Scientist: The target is a bacterial acylphosphatase: MIELRATITGKVQGVRFRDYVQASASELGLFGYVKNQSDGSVFVLAQGEPEVLKSLVEYLHEGSSLSQVEGVAVEWGTASVTYDDFSLLQ

The starting design is a 78-residue minibinder: MLRVFIEFKKKDVEENFWKLAELIESKGAFVKFVFKKDEERALIIVSLPKIKTEERAQEFKRELVVEMREIIEEFKRQ

Here is the predicted structure of the unmutated complex.
Amino acid sequence: MIELRATITGKVQGVRFRDYVQASASELGLFGYVKNQSDGSVFVLAQGEPEVLKSLVEYLHEGSSLSQVEGVAVEWGTASVTYDDFSLLQ
Amino acid sequence: MLRVFIEFKKKDVEENFWKLAELIESKGAFVKFVFKKDEERALIIVSLPKIKTEERAQEFKRELVVEMREIIEEFKRQ
Repeated sequence: MIELRATITGKVQGVRFRDYVQASASELGLFGYVKNQSDGSVFVLAQGEPEVLKSLVEYLHEGSSLSQVEGVAVEWGTASVTYDDFSLLQ
Repeated sequence: MLRVFIEFKKKDVEENFWKLAELIESKGAFVKFVFKKDEERALIIVSLPKIKTEERAQEFKRELVVEMREIIEEFKRQ
């Protein structure tokens, strides 16, 4: 199982961006979580198949209707912890 | 840790995402892809934990860029 870690910058907090990511990842059948970071960015950890994860990255670039995504930074890895849902974290 | 910075067109990186990541990781390096809204090119940040001199890092970068370009060009021929 492949793990993707993404950091999304821009106007992405307080604009329902985490809800958007949770809905998108759940629709795609991905597991993991999304959370706000103290520097104003949003962090996403998602686990699944490579092509499905690529679709999530496309959704991250688009963002929620009120968001303004300025950048997406993506890292890959192997899952050390396996998730069975996609959670919105504080 | 030494880092090298590589740029390719954003579309080329997005379309070859997994293969580029797998190539870089197979060489014992770590990769971060950075995509910015108003930039045509993506930034690929490659961290080199086992390379200790700038000279060897630049040699690694030159060889890696050739292999990355080959992956991108192979995709375009399909």

Where do they meet?

Colleague: The binder's second strand pairs with the target strand running from E70 to G77, while its first helix lies against target W76, I2, P50 and V57. All structures and binding effects here are computed predictions, not measurements.

Scientist: Binder F17, in that helix, rests against target V57 and W76. True or false: F17E changes predicted binding very little.

Colleague: False; it improves greatly, and this mutant becomes the incumbent, the design we build on. E17 loses V57 but still touches W76 and now hydrogen-bonds to it. The position probably suits a hydrogen-bond acceptor better than a hydrophobic ring.

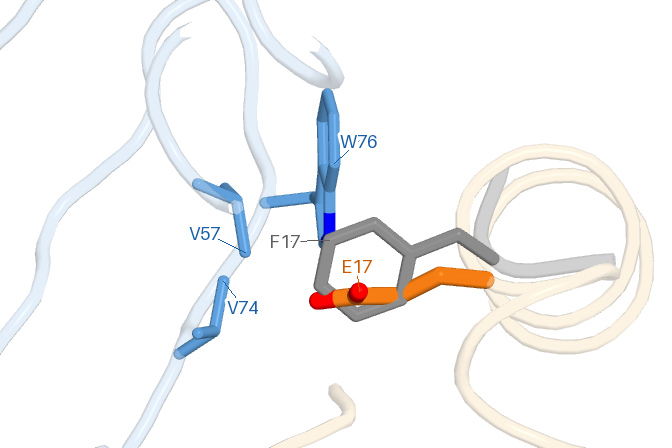
F17E, with the old side chain gray, the new one orange, and target V57, V74 and W76 blue. Only one of the repeated predictions is pictured each time, with dashes for its possible hydrogen bonds; some don't hold up in repeat predictions, and the text doesn't count them.

Scientist: Binder K32, on the second strand, forms a salt bridge with target E75. How does K32L alter recognition?

Colleague: Predicted recognition worsens, so K32 stays. Leucine touches target A73 and V74, but that apparently cannot replace the charge pair.

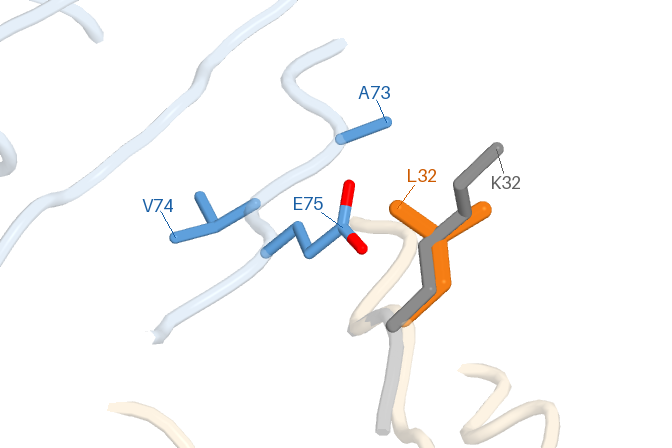
K32L with target A73, V74 and E75.

Scientist: Binder A21 sits against target W76. Would dropping A21M from the panel mean missing a better binder?

Colleague: No, drop it; predicted binding declines sharply. No reliable bound arrangement emerges, perhaps because methionine needs more room than the helix has beside W76.

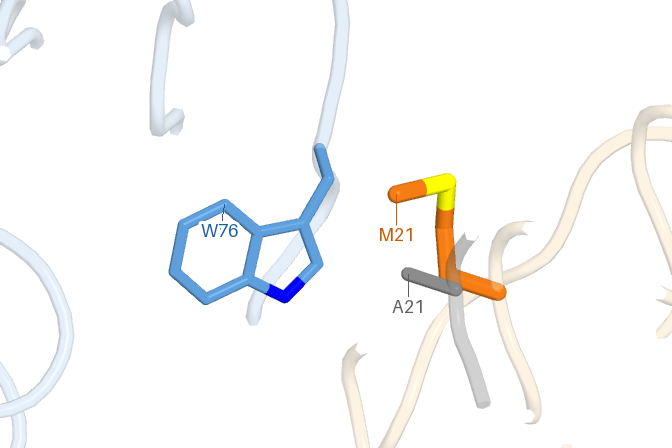
A21M with target W76.

Scientist: Binder E14, in the first helix, only grazes target K54 and H61. True or false: E14R changes binding very little.

Colleague: False; predicted binding improves, and R14 joins the incumbent. It lies against H61 and forms a salt bridge with target E58, so either reach or charge could be helping.

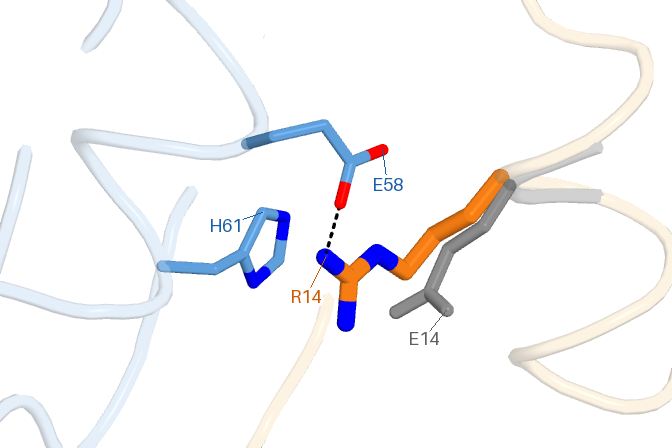
E14R with target E58 and H61.

Scientist: Binder F35 touches target H61, and its backbone hydrogen-bonds to that of target V72. How does F35P alter recognition?

Colleague: Modelled recognition worsens greatly, with no dependable placement on the target. Proline lacks a backbone NH and fits strands poorly, so it probably disrupts the pairing.

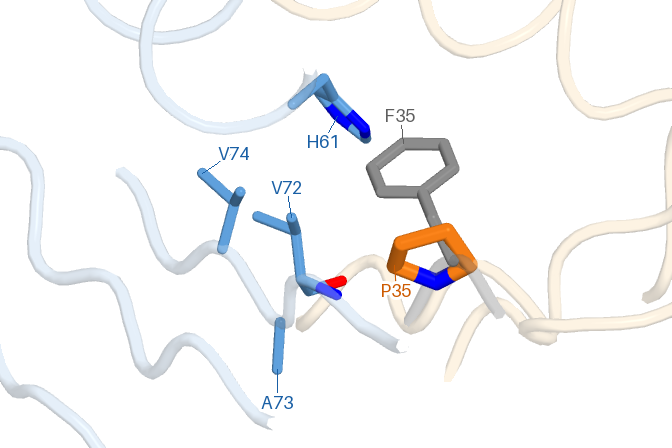
F35P laid onto the earlier design's pose, with target H61, V72, A73 and V74.

Scientist: Binder E25, further along the first helix, just brushes target W76 and G77. If I drop E25W, do I miss a better binder?

Colleague: No, it is predicted to bind about the same, so E25 stays. Tryptophan lies across target W76, G77 and T78, but the added contact brings no clear gain.

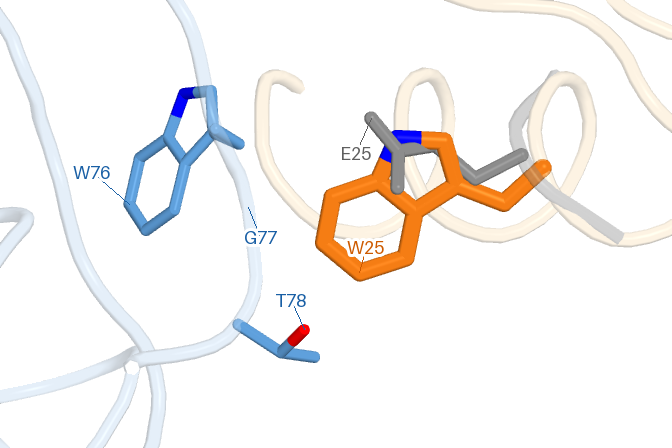
E25W with target W76, G77 and T78.

Scientist: Binder F33 pairs its backbone with target V74 and sets its ring against target W76. True or false: F33V changes binding very little.

Colleague: False; predicted binding deteriorates. The backbone hydrogen bond survives but the W76 contact goes, suggesting that valine is too short.

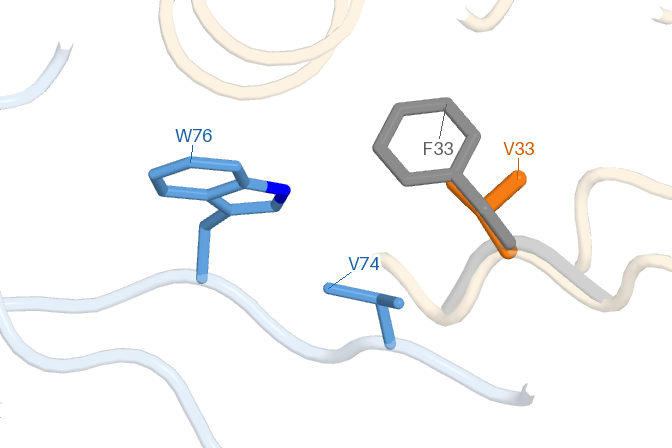
F33V with target V74 and W76.

Scientist: Back to binder F35, which meets target H61 and V72. How does F35N alter recognition?

Colleague: Predicted recognition worsens. Both contacts persist, and binder E15 even gains a salt bridge with target K54, though binder D38 nears the like-charged target E70. The contacts give no clear explanation; a small polar group may cover H61 less well than a ring.

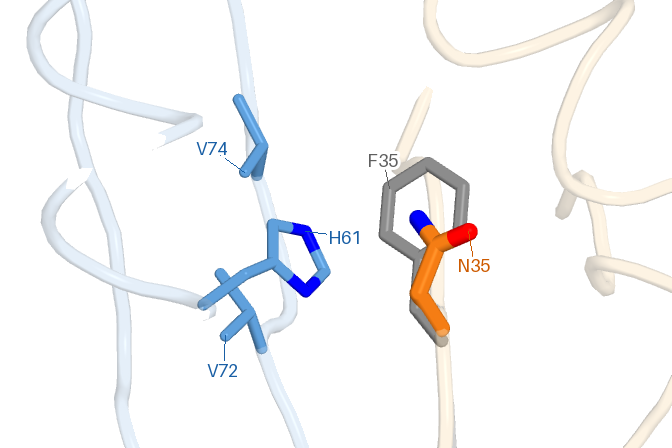
F35N with target H61, V72 and V74.

Scientist: Binder R14 engages target E58 and H61. Would leaving out R14A cost me a better binder?

Colleague: No, leave it out; computed binding declines. Alanine loses both contacts and scarcely reaches target K54, while binder D38 again approaches target E70. Side-chain length seems to matter here.

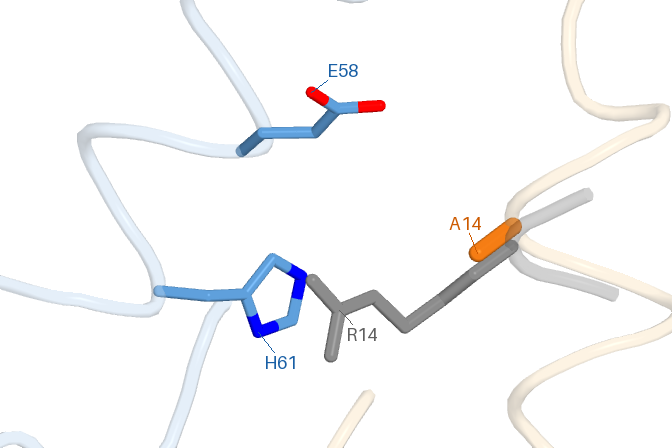
R14A with target E58 and H61.

Scientist: Binder E17 touches and hydrogen-bonds to target W76. True or false: E17K changes binding very little.

Colleague: False; predicted binding deteriorates badly, and no trustworthy complex emerges. Lysine cannot accept a hydrogen bond from the tryptophan NH, and nearby target K54 may repel it.

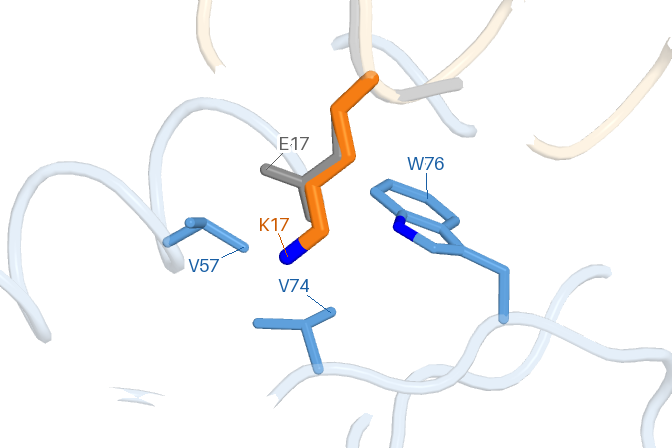
E17K laid onto the earlier design's pose, with target V57, V74 and W76.

Scientist: Binder E25 still only skims target W76 and G77. How does E25L alter recognition?

Colleague: Predicted recognition improves greatly, and L25 joins R14 and E17 in the incumbent. Leucine settles against W76. Since tryptophan also reaches that ring without benefit, a compact hydrophobic fit probably matters more than contact alone.

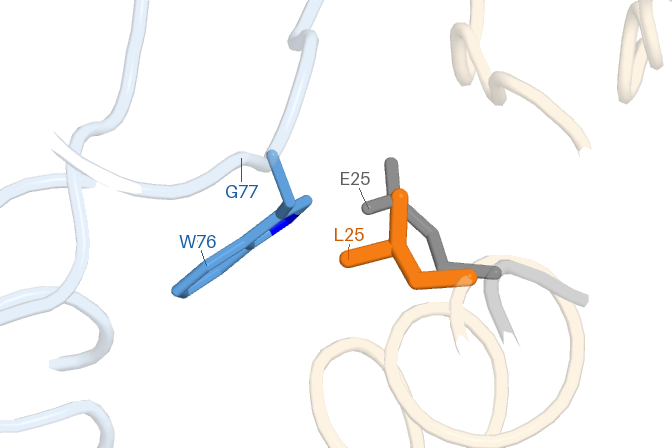
E25L with target W76 and G77.

Scientist: With binder L25 now resting on target W76, would skipping L25K mean missing a better binder?

Colleague: No, skip it; predicted binding falls steeply. Lysine makes only glancing contact with target W76 and G77, probably because its charged end prefers water.

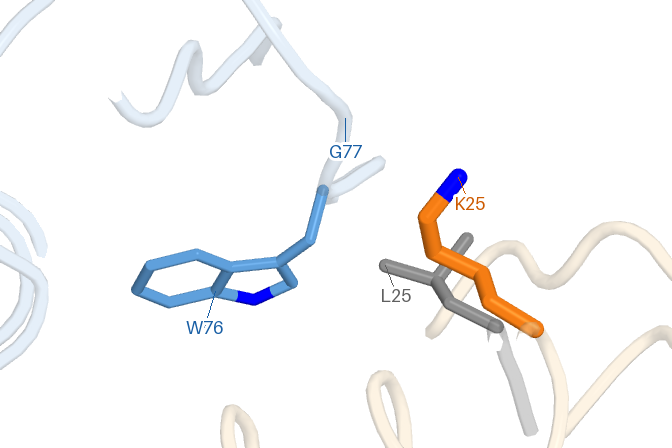
L25K with target W76 and G77.

Scientist: Binder F33 contacts target W76 and the backbone of target V74. True or false: F33W changes binding very little.

Colleague: False; modelled binding deteriorates greatly. Tryptophan keeps both contacts and adds packing against V74, but binder K32 loses its salt bridge with target E75. The larger ring may distort the local fit.

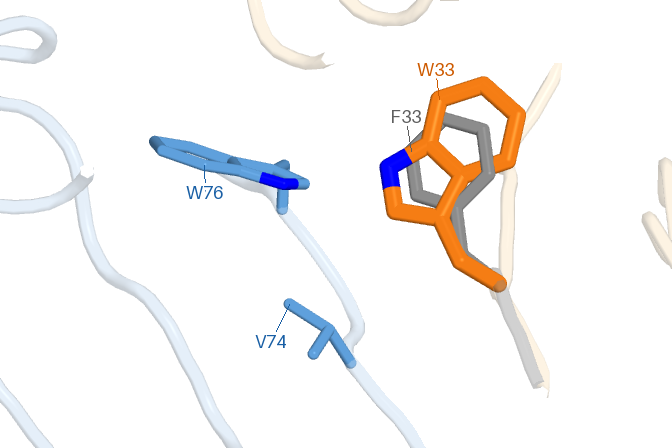
F33W with target V74 and W76.

Scientist: Binder F35 leans on target H61 and pairs with target V72. How does F35W alter recognition?

Colleague: Predicted recognition is essentially unchanged, so F35 stays. Tryptophan keeps those contacts and adds packing against target V72 and V74. Binder D38 moves away from target E70, but the salt bridge from binder K32 goes, so gains and losses may cancel.

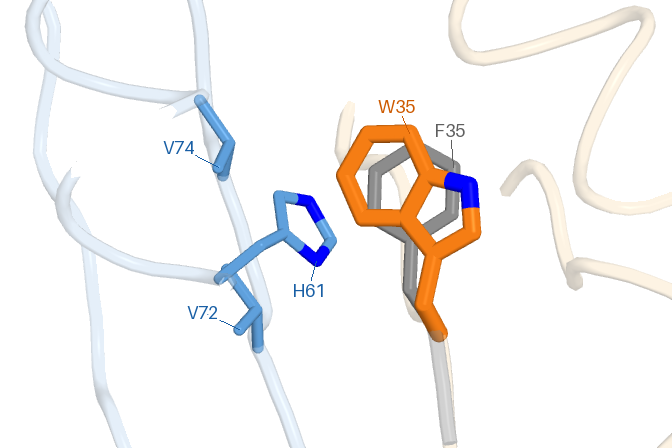
F35W with target H61, V72 and V74.

Scientist: Binder W18, in the first helix, spans target I2, P50 and W76. If I drop W18G, do I miss a better binder?

Colleague: No, drop it; binding is expected to decline sharply. Glycine makes no lasting target contact, and binder K32 loses its salt bridge. The edit probably empties a hydrophobic patch and may also loosen the helix.

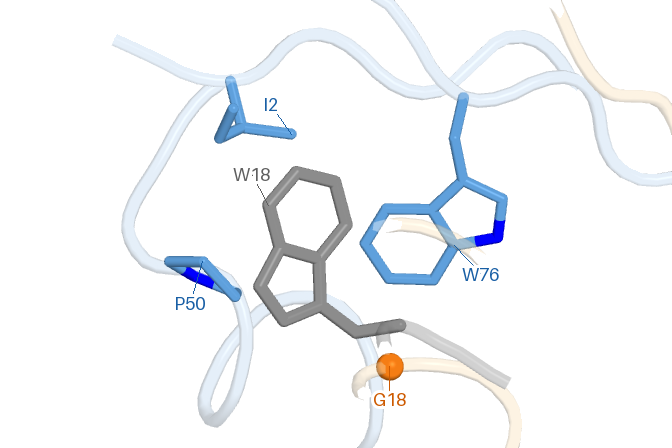
W18G with target I2, P50 and W76.

Scientist: In the incumbent, R14 meets target E58 and H61, and has a backbone hydrogen bond with target K54, whose positive charge lies near its own. True or false: R14Y changes binding very little.

Colleague: True, as predicted, so R14 stays. Tyrosine keeps the hydrogen bond and lies against E58 and H61, which suggests the salt bridge is replaceable.

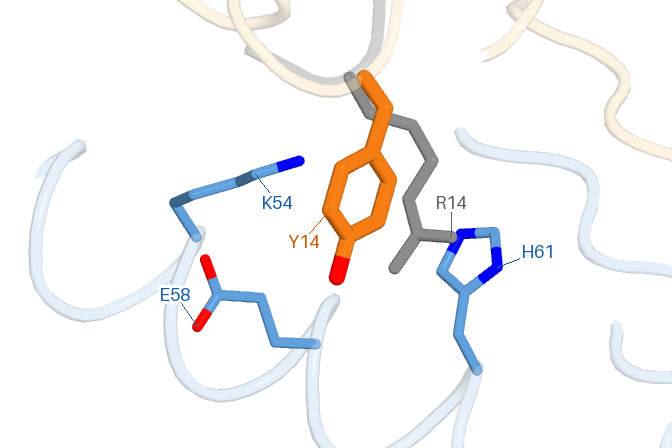
R14Y with target K54, E58 and H61.

Scientist: From the same contacts with target K54, E58 and H61, how does R14M alter recognition?

Colleague: Computed recognition is about the same, and the incumbent stands. Methionine loses E58 but keeps the K54 hydrogen bond and the H61 contact. Reaching H61 seems to be what separates arginine, tyrosine and methionine from alanine and glutamate.

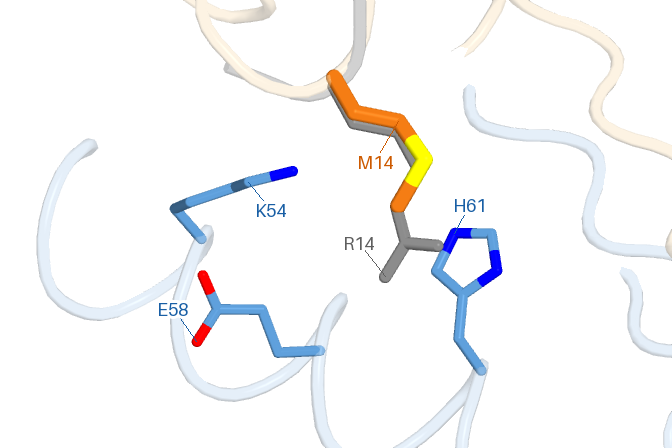
R14M with target K54, E58 and H61.

Scientist: Binder K32 touches target E75 and pairs with its charge. Would omitting K32R mean missing a better binder?

Colleague: No, predicted binding is about the same, so K32 stays. Arginine preserves both contact and salt bridge, so either positive side chain appears to serve.

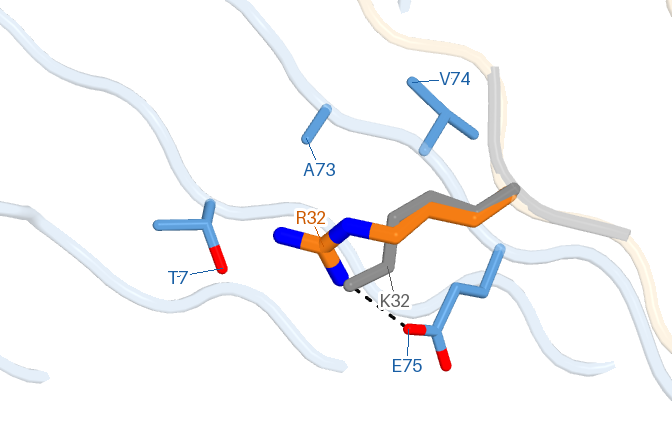
K32R with target T7, A73, V74 and E75.

Scientist: Which design comes out best overall?

Colleague: The one carrying E14R, F17E and E25L, predicted to bind far better than the start: MLRVFIEFKKKDVRENEWKLAELILSKGAFVKFVFKKDEERALIIVSLPKIKTEERAQEFKRELVVEMREIIEEFKRQ

Its interface is modelled with confidence, and there binder E17 also forms a salt bridge with target K54.

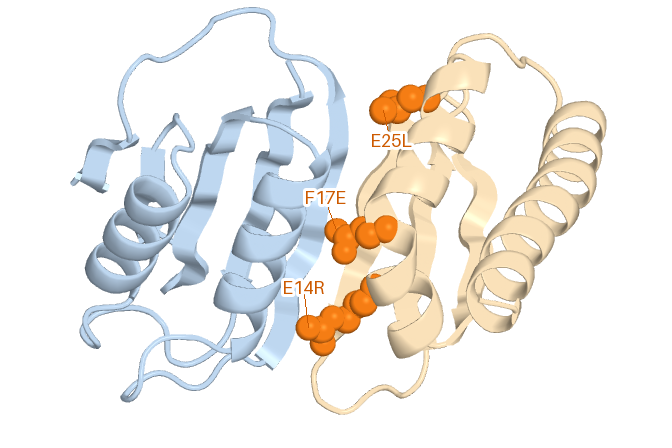
The whole final complex, with the target pale blue, the binder pale orange, and side chains that differ from the start as orange spheres.

Scientist: So what does this target want from a binder?

Colleague: The predictions favor surrounding target W76 with well-fitted binder side chains: glutamate at 17 for the hydrogen bond, tryptophan at 18, a small alanine at 21, leucine at 25 and phenylalanine at 33. They also favor intact backbone pairing with target V72 and V74, and a positive residue at binder position 32 facing target E75. Target H61 is best met by an aromatic ring at binder position 35 and a long side chain, not necessarily charged, at 14.

In the binder, they argue against alanine or glutamate at 14, lysine or phenylalanine at 17, glycine at 18, methionine's bulk at 21, charge at 25, leucine at 32, valine or tryptophan at 33, and proline or asparagine at 35. Extra contact alone is a poor guide: tryptophan at 25, 33 or 35 touches more of the target without improving predicted binding.